Stepwise redesign of a nanobody against a mycobacterial polyketide cyclase

The target is a polyketide cyclase from an unclassified Mycobacterium; the sequence used may be a single domain of it. The binder is a nanobody of 118 residues. Both chains are numbered sequentially along the sequences shown here, so the nanobody positions do not follow an antibody numbering scheme.

Target: MPQVQVFADAHRSADSMWRELGGFHSIADWHPMITAASGEGEQPGAVRILETEDGLRWEERLTEYDPAQRIYRYEASLANLPIADFRGEFRIRPGGQHRSTAIWTAQFSVTDGDEKAASDAVRRFFRSGARAIERQYAMRPVAALRRRVRTLQRRL
Starting nanobody: QVQLQESGGGLVQAGGSLRLSCAASGYTSSLAVMGWYRQAPGKEREFVAAIKLLDVTHYADSVKGRFTISRDNAKNTVYLQMNSLKPEDTAVYYCAARDRGKPIIAYWGQGTQVTVSS

The predicted pose of the binder on its target:
């Protein structure tokens, strides 16, 4: 069974990251590939419909939402891809006071056609989101600079 | 509620530049996406540019490379820098915004006219 996993490191606490990115429908507010979205609800059974700039349409059903662990899980179907039994996860893992990692994981079956092409499409979607997170949450805040000044004076 | 007010429109010759501003007021902390649409006479309103969380930007193909959207969060203001203007850019430009987690545009400005003469 194909599995896709993508990581994004951020200089931001896990709680702050979850607050910004952890809503099931908020993915359209920040993900670079999403051009249109619909749906409502933040409890298991909620559905989100996502249209992406590469012409794909994702229908995703929330199966678990656990803000205490900073995880949500979903099932998905994609128009025009031979993917079945898609199970996805988005989670944010703490890495310290001002560090966290966003993690996407997907498992699915390929019912017909090119398994690599199907896996590459899923990976491209996840990596696009990961790149946006890494770009935004690189070490640039003035607060982070002030803490470095207390420790390393030459980095001003 | 949120109110959007555009400014910066006007008359400019082809090849020129303009910068539009959209100031948001009210409960602006609820906003996730702000952007610009335009409508030329006899045409439907069309997407121009948007800025999302994480400073993610989107542009219509017809304006890529010429227009730049940006945001000043301290002023609750979104800007559209329009360079290399063409007569086909002539339109009323509308600021638009939607709330976090809501896919439908909830707020529209009154519009500002941009006219590009040949």
């Amino acid at each position: 069974m194909p599995q896709v996993q993508v990581f994004a490191d951020a200089h931001r606490s896990a709680d702050s990251m979850w607050r910004e990115l952890g809503g099931f429908h908020s993915i359209a507010d920040w993900h670079p590939m999403i051009t249109a979205a619909s749906g409502e609800g933040e409890q298991p059974g909620a559905v989100r419909i996502l249209e992406t700039e590469d012409g794909l349409r994702w229908e995703e059903r929330l199966t678990e939402y656990d803000p205490a662990q900073r995880i949500y899980r979903y099932e998905a179907s994609l128009a025009n891809l031979p993917i079945a039994d898609f199970r996805g996860e988005f989670r944010i893992r703490p890495g310290g006071q001002h560090r966290s990692t966003a993690i996407w994981t997907a498992q699915f079956s390929v019912t017909d056609g090119d398994e690599k092409a199907a896996s590459d499409a899923v990976r491209r979607f996840f990596r696009s989101g990961a790149r946006a997170i890494e770009r935004q949450y690189a070490m640039r805040p003035v607060a982070a600079l002030r803490r470095r000044v207390r420790t390393l004076q030459r980095r001003l | 509620q949120v109110q959007l007010q555009e400014s910066g429109g006007g008359l400019v010759q082809a090849g020129g530049s303009l910068r539009l501003s959209c100031a948001a007021s009210g409960y602006t902390s609820s906003l996730a996406v702000m952007g610009w649409y335009r409508q030329a006479p006899g045409k439907e309103r069309e997407f121009v540019a948007a800025i999302k969380l994480l400073d993610v930007t989107h542009y219509a193909d017809s304006v890529k490379g010429r227009f730049t959207i940006s945001r000043d969060n301290a002023k609750n203001t979104v800007y559209l820098q329009m360079n290399s203007l063409k007569p086909e850019d002539t339109a009323v430009y509308y600021c638009a915004a939607r709330d976090r987690g809501k896919p439908i545009i909830a707020y529209w400005g009154q519009g500002t006219q941009v006219t590009v003469s040949s």

The structures here are computed, and each effect comes from comparing a prediction model's view of the interface before and after a change; nothing has been measured.

In the starting model, all three binding loops meet the target around its residues A28, D29 and W30. In CDR1, A32 rests against D29. In CDR2, the K52 side chain hydrogen-bonds to the backbone of A28, H31 and I34, L53 pairs backbone to backbone with D29, L54 sits among W30, A132, I133, Q136 and Y137, and V56 lies on P32. In CDR3, R98 forms a salt bridge with D29 and R100 forms one with E20, the backbone of G101 hydrogen-bonds to D29, and P103 rests on A37 and S38. Each step below changes the best design so far.

1. Following H to R at position 58, G to N at position 101 and I to E at position 104, the complex with the target is predicted to be more stable, and all three mutations are carried forward. In CDR2, H58 only brushes H31, P32 and I34, whereas R58 lies against T35. In CDR3, G101 has no side chain to offer; N101 keeps the backbone hydrogen bond to D29 and adds side-chain hydrogen bonds to E42 and to the backbone of F24, H25 and S26. I104 has no steady contact, and E104 merely grazes G39. The polar side chain gained at 101 plausibly helps, but the three mutations are not separated.

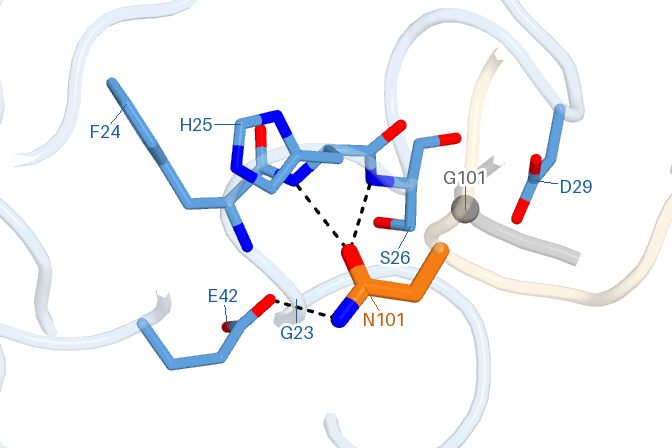
G101N in close-up, with the old side chain gray, the new one orange, and target residues G23, F24, H25, S26, D29 and E42 blue. Dashes in these pictures mark polar contacts in a single prediction; a bond that most other predictions lack is treated as absent in the text.

2. According to the structural model, D to E at position 55 together with Y to M at position 59 leaves binding to the target about unchanged, so the best design so far stays as it is. Both positions are in CDR2. D55 grazes the target's Q136, and E55 does the same. Neither Y59 nor M59 has a steady contact. The likely reason is that D55E keeps the negative charge at the edge of the interface, while position 59 lies outside it.

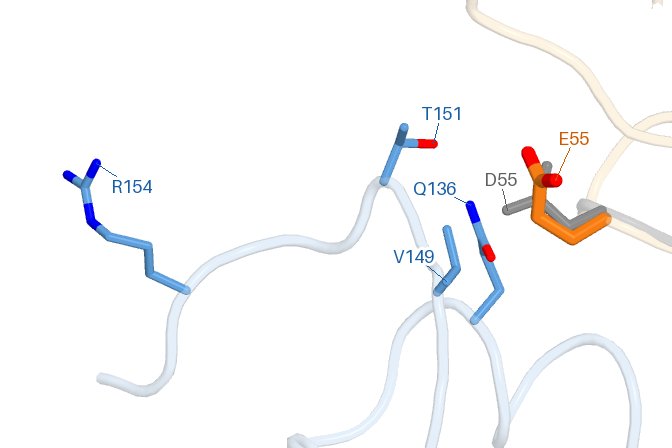
D55E in close-up, with target residues Q136, V149, T151 and R154.

3. Entry: M to T at position 34 in CDR1 and T to L at position 57 in CDR2 — predicted effect: favorable for binding. The pair joins the best design so far. Neither position has a steady target contact before or after the change, and the one recorded difference is a loss: L53 no longer rests on W30. The contacts therefore do not explain the gain, and nothing here shows which mutation is responsible.

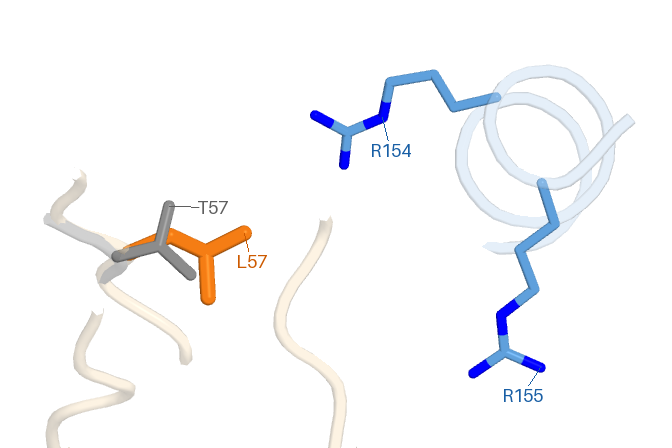
T57L in close-up, with target residues R154 and R155.

4. The combination of L to K at position 54, V to I at position 56 and R to K at position 100 probably impairs binding severely, according to the prediction, and is dropped. L54 fills a largely nonpolar patch made by W30, A132, I133, Q136 and Y137; V56 rests on P32; R100 holds its salt bridge with E20. With the replacements, the model cannot place the binder reliably, so their contacts cannot be read. A charged lysine among those nonpolar target side chains is a plausible cause, though the other two mutations may contribute.

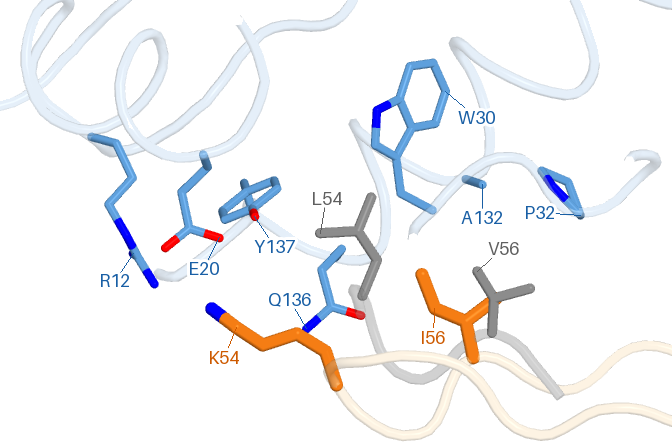
L54K and V56I in close-up, with target residues R12, E20, W30, P32, A132, Q136 and Y137.

5. L to D at position 54 and R to F at position 98 in the binder, when compared with the best design so far, produce much looser predicted binding, and neither is kept. L54 occupies the same nonpolar patch as before. R98, in CDR3, pairs with D29 by charge and hydrogen-bonds to the backbone of A28. The changed binder has no dependable placement. Aspartate brings charge to a nonpolar patch, and phenylalanine cannot form a salt bridge with D29; either change could be costly.

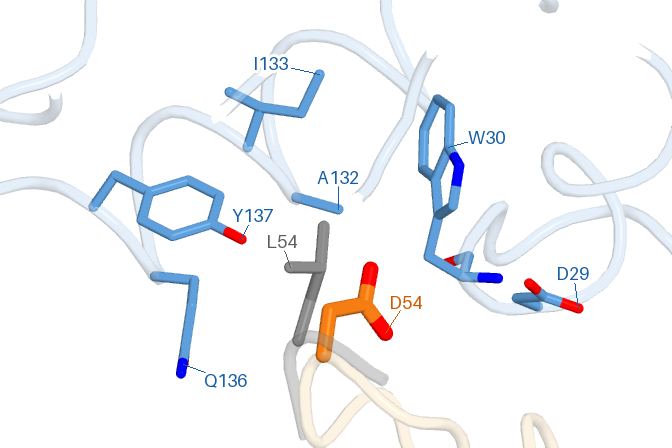
L54D in close-up, laid onto the earlier design's pose, with target residues D29, W30, A132, I133, Q136 and Y137.

6. Consider V to T at position 33 with R to K at position 98, which tends to worsen predicted binding; the best design so far is retained. V33, in CDR1, rests on D29, while T33 only grazes it. R98 has its salt bridge with D29 and its hydrogen bond to the A28 backbone, while K98 just skims both residues. Lysine is also positively charged, so charge alone does not seem to replace what arginine does here. The share owed to T33 is unknown.

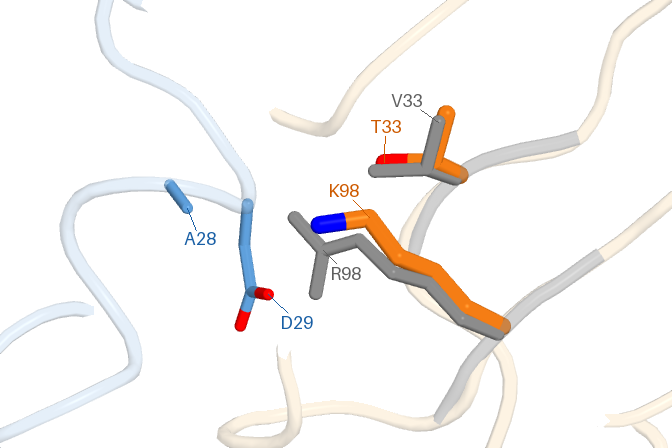
R98K and V33T in close-up, with target residues A28 and D29.

7. Following V to T at position 33 and R to H at position 100, the complex with the target is predicted to be far less stable, and the pair is set aside. T33 again has only slight contact, with A28 and D29. H100 gives up the salt bridge with E20 but is not idle: it hydrogen-bonds to D29 and to the backbone of R19 and E20. Elsewhere, K102 gains a salt bridge with E42, while N101 loses its hydrogen bond to that residue. New contacts evidently do not guarantee a better prediction; losing arginine's charge pairing with E20 may outweigh them.

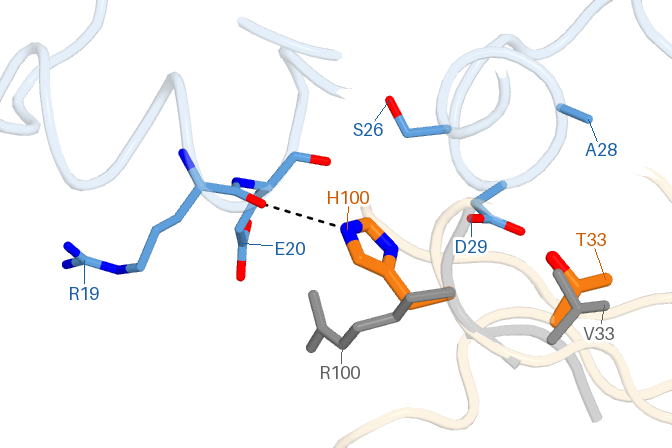
R100H and V33T in close-up, with target residues R19, E20, S26, A28 and D29.

8. According to the structural model, K to I at position 52, L to I at position 54 and N to T at position 101 together strongly decrease binding to the target, and the best design so far does not change. K52 hydrogen-bonds to the backbone of A28, H31 and I34 and lies along D29 and W30. N101 hydrogen-bonds to E42 and to the backbone of H25 and S26. The new binder is not placed reliably. Isoleucine at 52 cannot make lysine's hydrogen bonds, which is one likely reason; L54I and N101T cannot be judged separately.

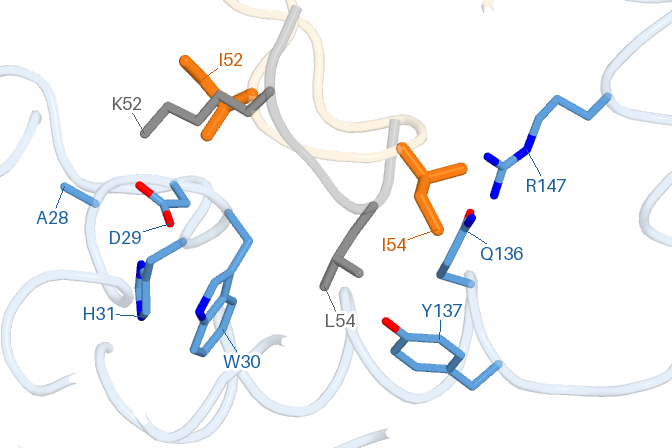
L54I and K52I in close-up, laid onto the earlier design's pose, with target residues A28, D29, W30, H31, Q136, Y137 and R147.

9. Entry: A to I at position 32 and D to N at position 55 — predicted effect: strongly unfavorable for binding. Both are rejected. I32 still rests on D29, as A32 does, and N55 even gains a hydrogen bond to Q136. Nearby, however, R98 loses its contacts with A28, and N101 no longer touches G23. Isoleucine is much bulkier than alanine, so crowding beside D29 may disturb these neighbors, but the pair leaves that unproven.

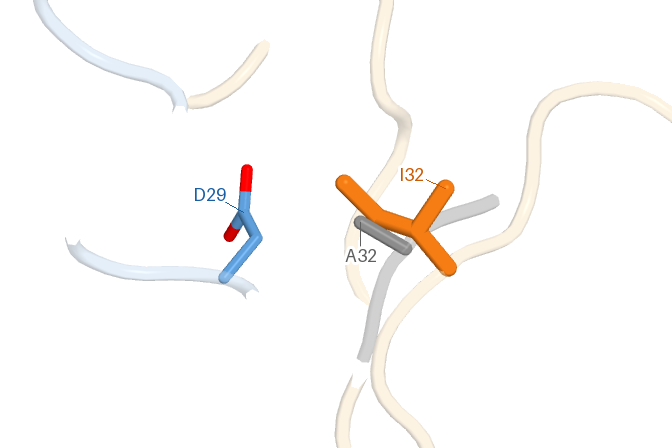
A32I in close-up, with target residue D29.

10. N to D at position 101 with P to I at position 103 probably impairs binding by a wide margin, again as a prediction, and the best design so far stands. D101 keeps its hydrogen bonds to D29 and to the backbone of H25 and S26, but loses the one to E42 and its packing on H25. I103 still touches H25 and S38, exchanging A37 for G39. A negative charge near the target's acidic E42 is a likely problem, although the proline change may also matter.

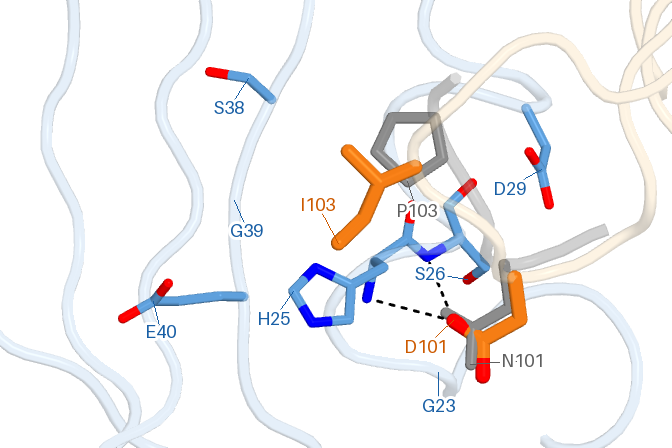
N101D and P103I in close-up, with target residues G23, H25, S26, D29, S38, G39 and E40.

11. V to M at position 33, L to V at position 53 and D to Y at position 99 in the binder, when compared with the best design so far, produce much looser predicted binding, and none is adopted. M33 loses V33's contact with D29. V53 keeps both the backbone pairing and the packing on D29, and Y99 grazes D29 just as D99 does. Methionine's longer, more flexible side chain may suit the spot poorly, but these contacts do not account for so large a drop.

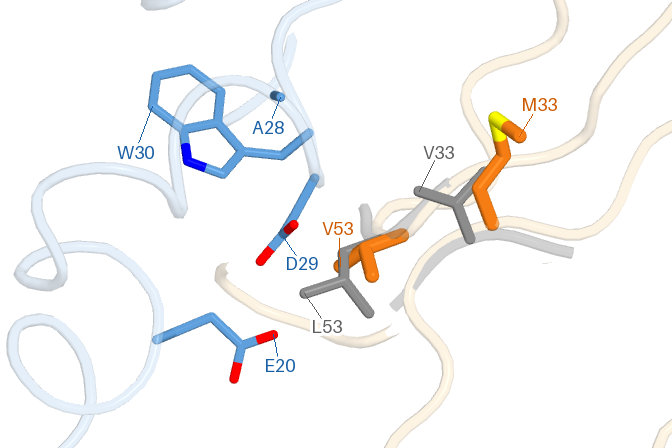
L53V and V33M in close-up, with target residues E20, A28, D29 and W30.

12. Consider R to S at position 100 and P to L at position 103, which tend to worsen predicted binding; the best design so far is left in place. S100 only skims D29, and the salt bridge with E20 is gone. L103 touches H25, A37 and S38, exactly as P103 does. The uncharged serine cannot pair with E20, which is the clearest difference, though a subtler effect of L103 cannot be excluded.

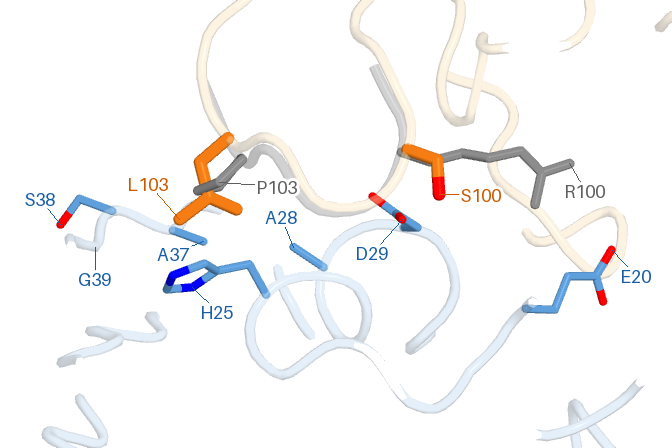
P103L and R100S in close-up, with target residues E20, H25, A28, D29, A37, S38 and G39.

13. Following R to T at position 58, R to I at position 98 and N to L at position 101, the complex with the target is predicted to be far less stable, and all three are discarded. R58 lies against T35, R98 pairs with D29, and N101 supplies hydrogen bonds around H25, S26 and E42. The model finds no dependable placement for the replacements. Isoleucine and leucine have no polar side-chain groups, so the hydrogen bonds made by R98 and N101 would be lost, a plausible though unseparated cause.

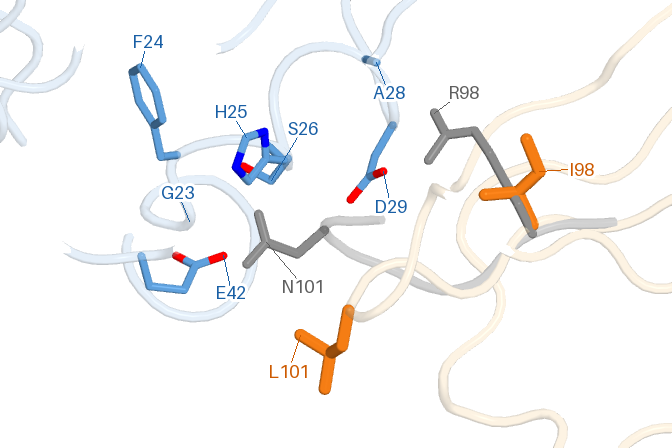
N101L and R98I in close-up, laid onto the earlier design's pose, with target residues G23, F24, H25, S26, A28, D29 and E42.

14. According to the structural model, R to N at position 98 and A to G at position 106 together increase binding to the target, and both enter the best design so far. N98 gives up the salt bridge with D29 and the contacts with A28, yet keeps a hydrogen bond to D29. L53 regains its packing on W30. Position 106 touches nothing on the target in either form. Asparagine is polar enough to keep a link to D29, but the contacts do not explain why this exchange comes out ahead.

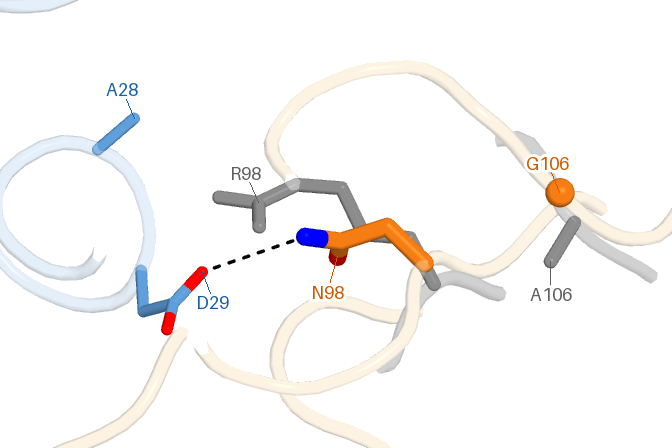
R98N and A106G in close-up, with target residues A28 and D29.

15. Entry: K to L at position 52, N to Y at position 101 and E to R at position 104 — predicted effect: strongly unfavorable for binding. The best design so far is kept. K52 and N101 hold the hydrogen bonds described above, and E104 now rests on S38. Once changed, the binder has no trustworthy position on the target. Leucine cannot replace lysine's hydrogen bonds to the target backbone, a likely contributor; Y101 and R104 remain untested alone.

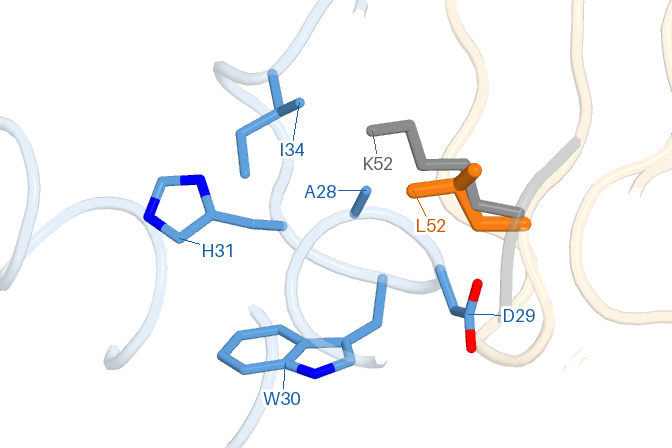
K52L in close-up, laid onto the earlier design's pose, with target residues A28, D29, W30, H31 and I34.

16. R to F at position 58, R to Y at position 100 and P to K at position 103 probably impair binding heavily, by the same kind of prediction, and are not carried forward. R58 lies against T35, R100 pairs with E20, and P103 rests on H25, A37 and S38. The replacements cannot be placed with any certainty. Tyrosine lacks the positive charge needed to pair with E20, which may be part of the cost; the other two mutations cannot be weighed apart from it.

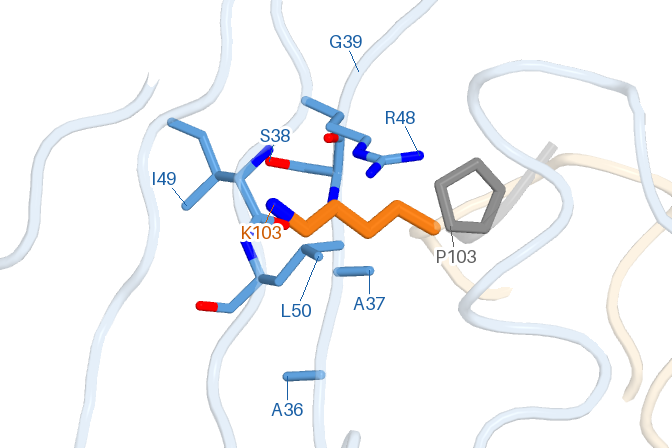
P103K in close-up, laid onto the earlier design's pose, with target residues A36, A37, S38, G39, R48, I49 and L50.

The overall best is the design reached at step 14, predicted to bind far better than the starting nanobody.

Final nanobody: QVQLQESGGGLVQAGGSLRLSCAASGYTSSLAVTGWYRQAPGKEREFVAAIKLLDVLRYADSVKGRFTISRDNAKNTVYLQMNSLKPEDTAVYYCAANDRNKPEIGYWGQGTQVTVSS

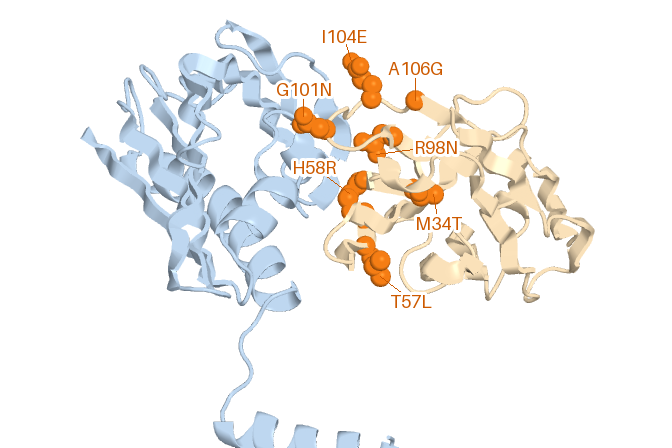
The whole final complex, with the target pale blue, the binder pale orange, and the side chains that differ from the start shown as orange spheres.

What this target wants from a binder, as far as the predictions show, is a polar grip around D29 beside a nonpolar contact at W30. They favor lysine at 52, whose side chain reaches the backbone of A28, H31 and I34, and leucine at 54, against W30, A132, I133 and Y137. Charge at 54 is best avoided. Arginine at 100 is favored for pairing with E20: lysine, histidine, serine and tyrosine all accompany losses. Asparagine at 101 is favored over aspartate, threonine, leucine and tyrosine. At 98, asparagine appears in the best design, while lysine, phenylalanine and isoleucine appear only in weaker ones. Small A32, V33 and compact P103 also look worth keeping. Most of these changes were made in combination, so each preference is a lead to test singly, not a settled rule.